The starting design, a nanobody, sat against its target, a peptidase M15A C-terminal domain-containing protein from a hydrothermal vent metagenome, using CDR2 and CDR3.

Target sequence: MSLIFFKMDEFVCGCGCGRNEIDPGFVAILDKIRTTYYDRPLVVTSGYRCPEWDKKVGGKGNHPTGSAVDMLVSKGTNMYDFTQACFAMGIPRVIVYRDKPHIHIDTVADKPKGVFVL

Starting nanobody: EVQLVESGGGLVQPGGSLRLSCAASGRTISTLNMAWFRQAPGQEREFVAGIVVSEDTTLYADSVRGRFTNSRDNSKNTLYLQMNSLRAEDTAVYYCAAVDADRSINGFAPSSYDYWGQGTLVTVSS

Modelled complex:
């Protein structure tokens, strides 16, 4: 198994603790989205978060599972195409933020499918 | 090959301003994601601000948001960092970094950037 566009160390916790428990299977999905469906550069703004950091930044436990990522995707056409690519790969959850430049996607178990606006 | 040369660092009093420049050669900056990082003595390199070409967006660290402005001049192939309301904690060596804009990267991680300048020292001291 080899990644074409992403490196595993790009998902390290943003707090500086050095932890990175991102799920390799999730990263493989992201790489496939990039290579096959979206075919445009993707910029990670948050990958794995340790539980302490996730709590501190107001997270709800998604990023500590290693199955969630925030990506920089502009609203409009890029976001339409990105979400279409995510659905093609079976991503069940997408969160769009009115006032932030990133989009959240995850495959966290036991959460409802949908596109949510916050 | 891409080369980056920073300039504009110096000694400034708290509350003051500086403008840093990063002159790029070897590639046009329209093909590069570019960022400023900084490193204080005894600390890891810290993301400051970055321009993402594919999204036409600037990312800022929370610690500098509202005080620093990232911009570029394609005709001069140069990235700028306007630093206002400087504080003692802004004291650091500031580095310009770049990576091909067609890469998928972590925009905040130093390991995502392939090209680095040698740095310019900013000292904020009374």
């Amino acid at each position: 198994m080899s990644l074409i566009f992403f490196k595993m160390d790009e998902f390290v916790c943003g707090c500086g603790c050095g932890r990175n428990e991102i799920d390799p299977g999730f990263v493989a999905i992201l790489d496939k989205i990039r290579t096959t469906y979206y075919d445009r550069p993707l910029v990670v703004t948050s990958g794995y978060r340790c539980p302490e950091w996730d709590k501190k930044v107001g997270g709800k436990g998604n990023h500590p599972t290693g199955s969630a990522v925030d990506m920089l995707v502009s609203k409009g056409t890029n976001m339409y195409d990105f979400t279409q690519a995510c659905f093609a790969m079976g991503i069940p959850r997408v969160i769009v933020y009115r006032d932030k430049p990133h989009i959240h996607i995850d495959t966290v178990a036991d959460k409802p499918k949908g596109v949510f606006v916050l | 090959e891409v080369q980056l040369v920073e300039s504009g660092g110096g000694l400034v009093q708290p509350g003051g301003s500086l403008r840093l420049s990063c002159a790029a050669s070897g590639r046009t900056i329209s093909t590069l994601n570019m960022a400023w990082f900084r490193q204080a003595p005894g600390q890891e390199r810290e993301f400051v601000a970055g321009i993402v070409v594919s999204e036409d967006t600037t990312l800022y660290a929370d610690s500098v948001r509202g005080r620093f402005t990232n911009s570029r001049d394609n005709s001069k192939n140069t990235l700028y960092l306007q630093m206002n309301s400087l504080r003692a904690e802004d004291t650091a060596v500031y580095y310009c970094a770049a990576v091909d804009a067609d890469r998928s990267i972590n925009g905040f991680a130093p390991s995502s950037y392939d090209y680095w300048g040698q740095g310019t020292l900013v000292t904020v001291s009374s």

Numbering runs sequentially along each chain, without an antibody scheme. CDR3 made backbone hydrogen bonds to the target's Leu42 and Val44, along the edge of a strand, and also reached helical Glu10. CDR2 rested on the target's Val43, Thr45 and Leu72. All structures and binding outcomes here were computed, not measured.

The first candidate changed the binder's leucine 59 to valine, at a CDR2 position lying against the target's Thr45 and Leu72. Predicted affinity fell. No reliable pose emerged, but the shorter side chain may have struggled to reach that surface.

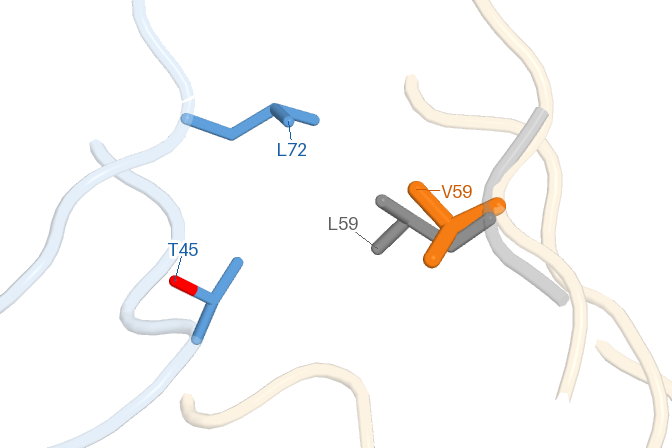
Leucine 59 to valine beside Thr45 and Leu72, with the old side chain gray, the new one orange and target residues blue. Only one of the repeated predictions is pictured each time, with dashes for its possible hydrogen bonds; a bond that most other predictions lack is treated as absent in the text.

Next came serine 54 to lysine with serine 104 to glycine. Ser54 touched the target's Pro41, while Ser104 nestled against Phe5, Phe6 and Leu42, hydrogen bonding to Arg34 and the Leu42 backbone. The pair was predicted to be strongly deleterious, and its placement was uncertain. Glycine removes a well-seated side chain and lysine adds bulk and charge, so either could have been responsible.

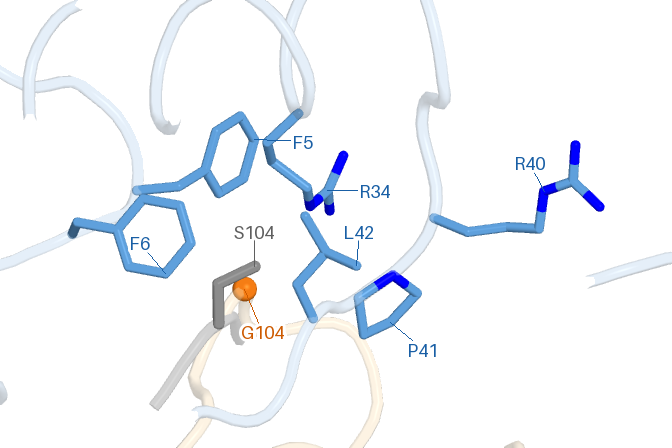
Serine 104 to glycine, overlaid on the earlier pose near Phe5, Phe6, Arg34 and Leu42.

Valine 52 to leucine altered a CDR2 contact with the target's Val43 and Leu72. The modelled interaction got much weaker, leaving no trustworthy pose. Both side chains are hydrophobic, so leucine's length or branching was probably the difficulty.

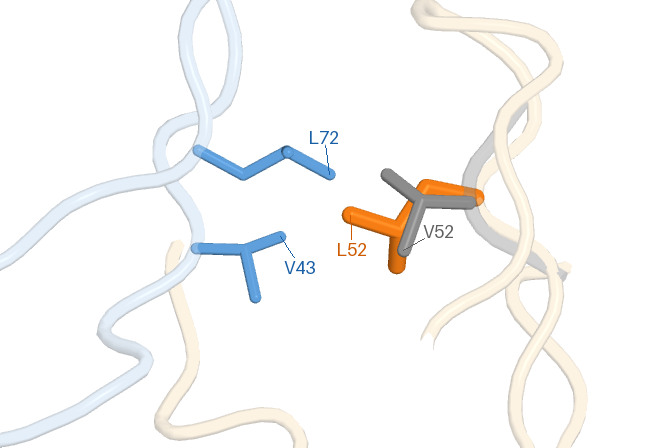
Valine 52 to leucine beside Val43 and Leu72.

Another candidate combined glutamate 55 to aspartate, arginine 103 to valine, isoleucine 105 to tyrosine and asparagine 106 to leucine. Glu55 hydrogen bonded to the target's Ser74 and Asn78, and Ile105 lay on Val43. Arg103 formed a salt bridge with the target's Glu10, whose backbone hydrogen bonded to Asn106. The candidate ranked far lower and could not be placed reliably. Removing the polar partners of Glu10 is a plausible cause, though no mutation was isolated.

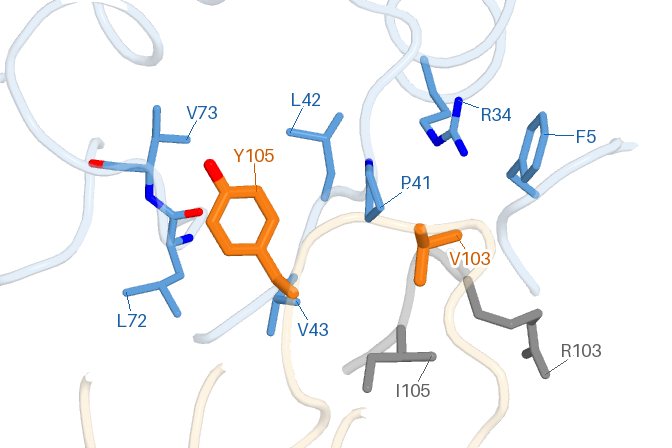
Isoleucine 105 to tyrosine and arginine 103 to valine, overlaid on the earlier pose near Pro41, Leu42 and Val43.

Isoleucine 105 to tryptophan was then tried alone, where the binder's backbone paired with the target's Leu42 and Val44. It was computed to be highly unfavorable. With no dependable pose, I can only suggest that the fused rings were too bulky beside Val43.

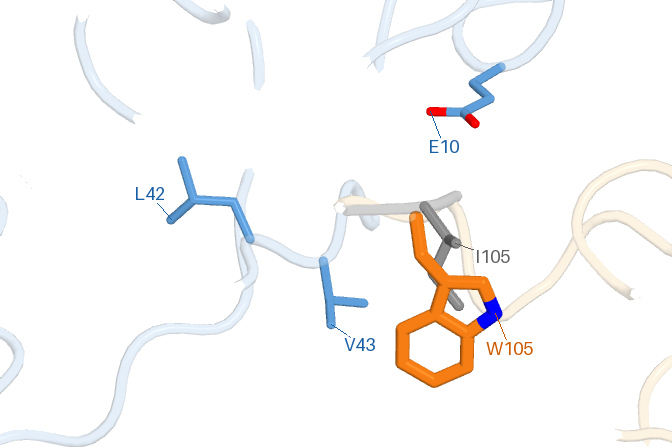
Isoleucine 105 to tryptophan near Leu42 and Val43.

Isoleucine 105 to tyrosine returned alongside phenylalanine 108 to tyrosine, the latter at a contact with the target's Thr45. Together they were predicted to be neutral and were not kept. Both tyrosines preserved the earlier contacts, so position 105 apparently had room for a single ring.

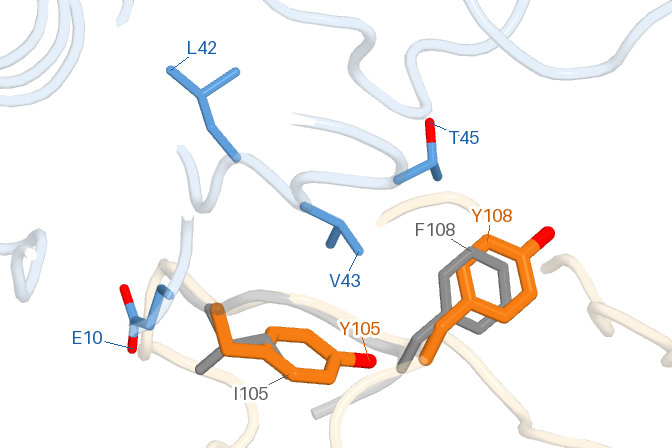
Isoleucine 105 to tyrosine and phenylalanine 108 to tyrosine near Val43 and Thr45.

Leucine 59 to tryptophan revisited the contact with the target's Thr45 and Leu72. Predicted affinity dropped sharply, and the pose became uncertain. Taken with valine, this suggested a site suited to leucine's size and shape.

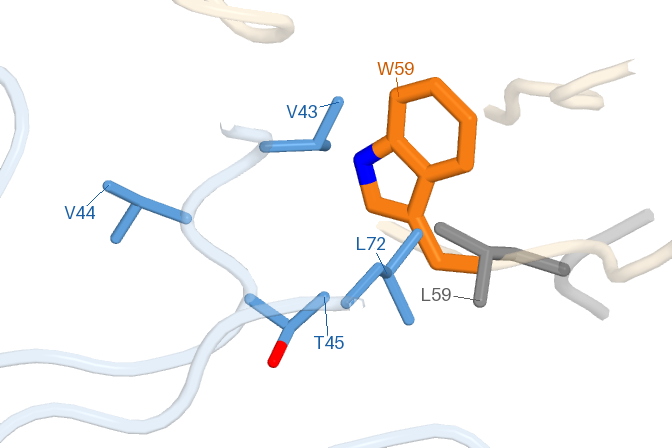
Leucine 59 to tryptophan beside Thr45 and Leu72.

In CDR3, aspartate 102 to serine accompanied serine 104 to threonine. Asp102 only grazed the target's Arg34 and Pro41, whereas Ser104 sat against Phe5, Phe6 and Leu42. The pair was predicted to be beneficial and became the best design so far. The contacts were unchanged and do not explain the gain, although threonine keeps a hydroxyl while adding a methyl group that might suit those hydrophobic neighbors.

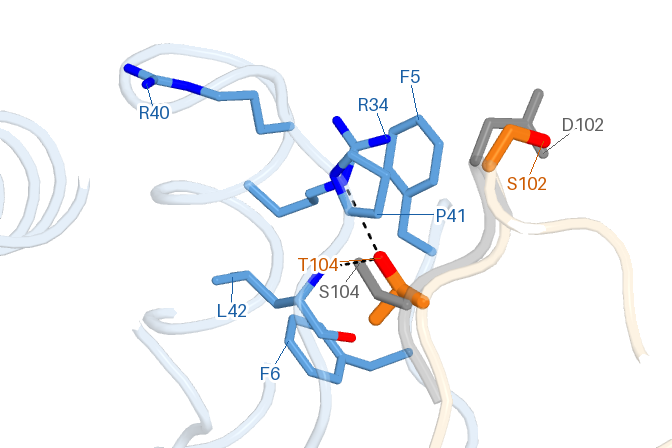
Serine 104 to threonine and aspartate 102 to serine near Phe5, Phe6, Arg34 and Leu42.

On that background came alanine 109 to leucine, at a CDR3 position with no consistent target contact. The modelled interaction got stronger, and the mutation was carried forward. Leu109 reached the target's Glu10 and Val12, probably burying nonpolar surface that alanine was too short to cover.

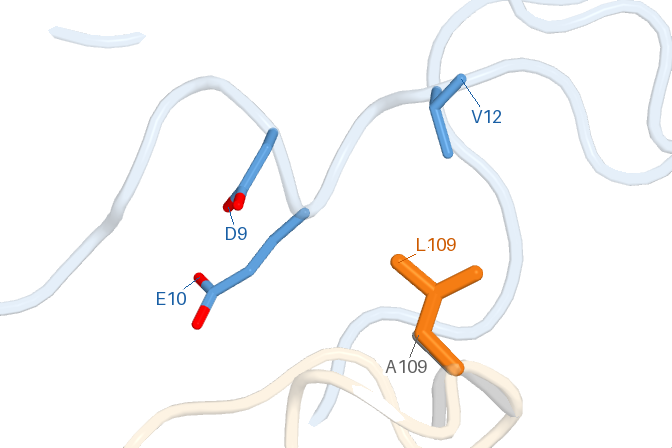
Alanine 109 to leucine near Asp9, Glu10 and Val12.

Leucine 109 to methionine then altered that contact, together with serine 112 to asparagine. Ser112 had initially hydrogen bonded to the target's Glu10 but no longer had a steady partner. This candidate ranked far below the best design so far and lacked a convincing pose. Flexible methionine may have fitted less snugly, or asparagine may have disturbed the loop.

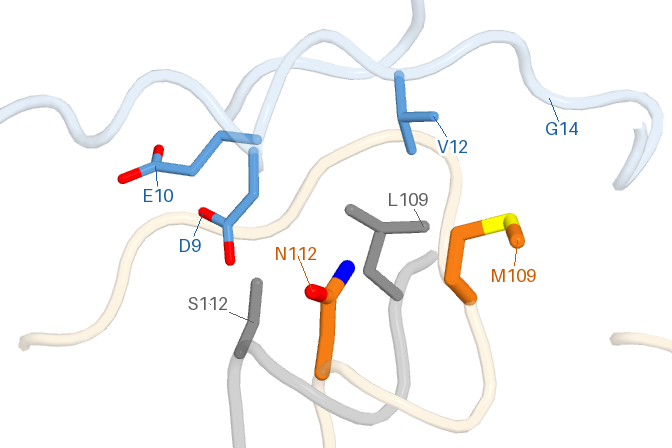
Leucine 109 to methionine and serine 112 to asparagine near Glu10 and Val12.

The following candidate carried glutamate 55 to valine, threonine 57 to serine, glycine 107 to proline and leucine 109 to alanine. Glu55 and Thr57 touched the target's Leu72, Gly107 paired with the Val44 backbone, and Leu109 covered Glu10 and Val12. The set was computed to be very unfavorable. Val55 kept only Leu72, Ser57 lost contact, and Ala109 merely brushed Asp9. Pro107 touched Val43 but, lacking an amide hydrogen, gave up the bond to Val44. The binder's Val52 and Ile105 lost packing too, and new polar contacts with the target's Lys7 and Arg34 apparently could not compensate.

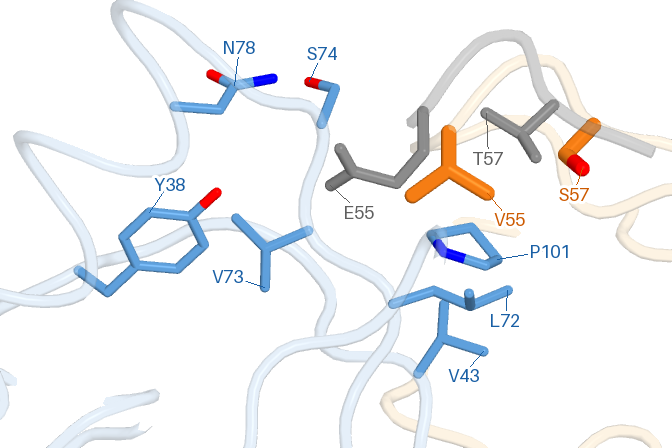
Glutamate 55 to valine and threonine 57 to serine near Leu72, Ser74 and Asn78.

Serine 54 to alanine and leucine 59 to threonine changed the CDR2 contacts with the target's Pro41 and with Thr45 and Leu72, respectively. Predicted affinity fell steeply. Ala54 only skimmed Pro41 and Asn78, and Thr59 kept Leu72 but lost Thr45. Thinner packing at either position could account for this.

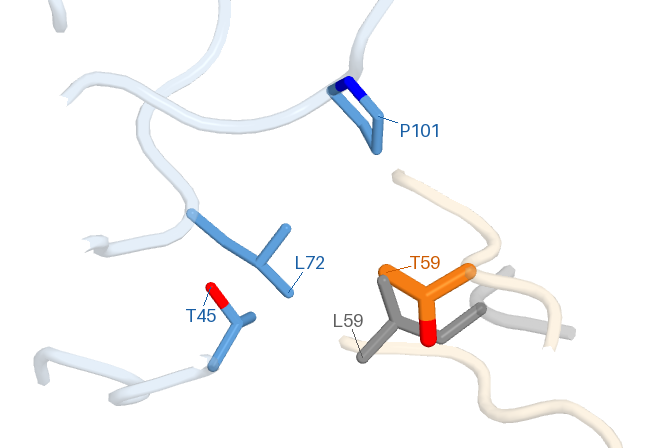
Leucine 59 to threonine near Thr45, Leu72 and Pro101.

Glutamate 55 to aspartate was next combined with alanine 101 to leucine, threonine 104 to tyrosine and leucine 109 to alanine. Glu55 bonded to the target's Ser74 and Asn78, Ala101 grazed Pro41, Thr104 sat against Phe5 and Phe6, and Leu109 reached Val12. The modelled interaction weakened greatly, with no credible pose. Tyrosine may have crowded its site, and the reversion at 109 undid an earlier gain.

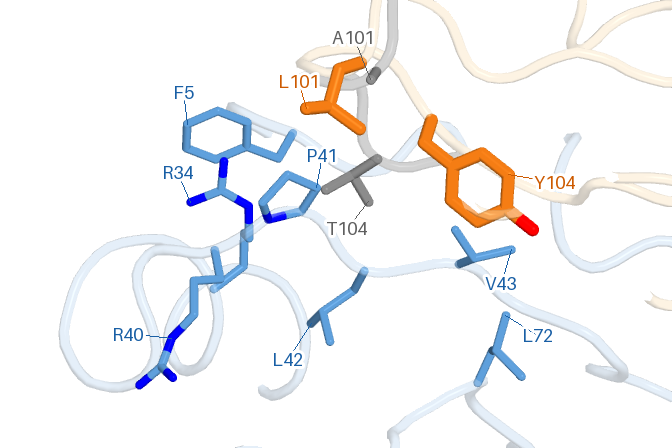
Threonine 104 to tyrosine and alanine 101 to leucine, overlaid on the earlier pose near Phe5, Arg34 and Pro41.

A further candidate brought glutamate 55 to alanine, alanine 101 to valine, isoleucine 105 to tyrosine and glycine 107 to valine. Glu55 still held the target's Ser74 and Asn78, Ala101 lay at the fringe by Pro41, and Ile105 and Gly107 paired with the strand. Predicted affinity rose, making this the best design so far. Val107 kept the Val44 bond and added packing on Thr45, while Tyr105 stayed on Val43 and Val101 remained peripheral. Ala55 retained only Leu72. The binder's Ser102 gained a backbone bond to Arg34, and Arg103 regained its Glu10 salt bridge. These gains perhaps outweighed the hydrogen bonds lost at 55, 104 and 105, though no single mutation can be credited.

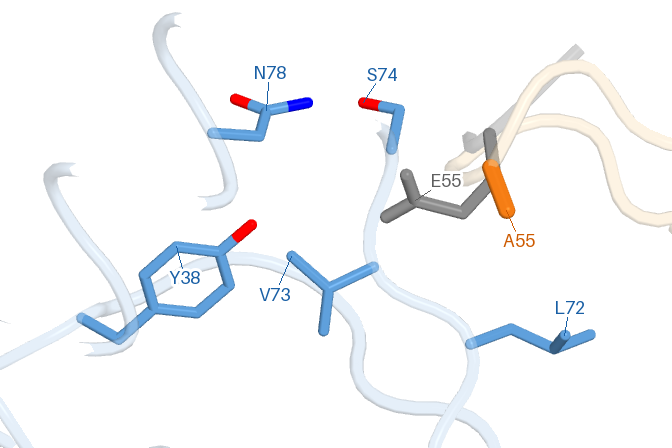
Glutamate 55 to alanine near Leu72, Ser74 and Asn78.

Phenylalanine 108 to tyrosine was then tested alone, at the contact with the target's Thr45. The ranking was essentially unchanged, so phenylalanine stayed. The ring still lay on Thr45, and the hydroxyl seemed to add nothing.

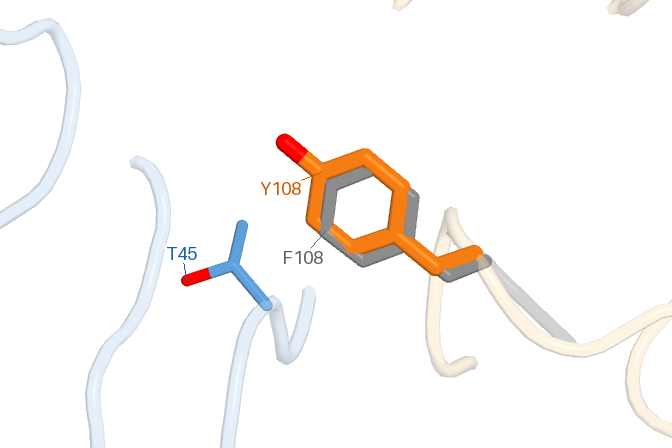
Phenylalanine 108 to tyrosine beside Thr45.

The best design overall had gained Ala55, Val101, Ser102, Thr104, Tyr105, Val107 and Leu109. It ranked far above the start, with a confidently predicted interface.

Final nanobody: EVQLVESGGGLVQPGGSLRLSCAASGRTISTLNMAWFRQAPGQEREFVAGIVVSADTTLYADSVRGRFTNSRDNSKNTLYLQMNSLRAEDTAVYYCAAVDVSRTYNVFLPSSYDYWGQGTLVTVSS

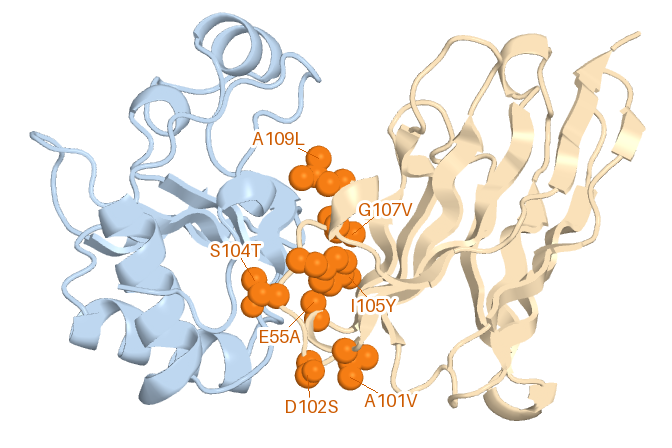
The final complex, with the target pale blue, the binder pale orange and side chains differing from the start as orange spheres.

For this target, the predictions favored a CDR3 whose backbone paired with Val44 through binder positions 105 and 107, surrounded by well-fitted side chains. These were isoleucine or tyrosine at 105 over Val43, valine at 107 and an aromatic ring at 108 over Thr45, and leucine at 109 against Glu10 and Val12. A small hydroxyl-bearing residue suited 104 beside Phe5 and Phe6, and Arg103 and Asn106 remained as polar partners for Glu10. In CDR2, the predictions favored Val52 and Leu59 against the target's Leu72, while the hydrogen bonds from position 55 appeared dispensable. They disfavored leucine at 52, tryptophan at 59 or 105, and shorter residues at 59 or 109. Proline at 107 and glycine or tyrosine at 104 also looked risky, though each was seen only alongside other mutations.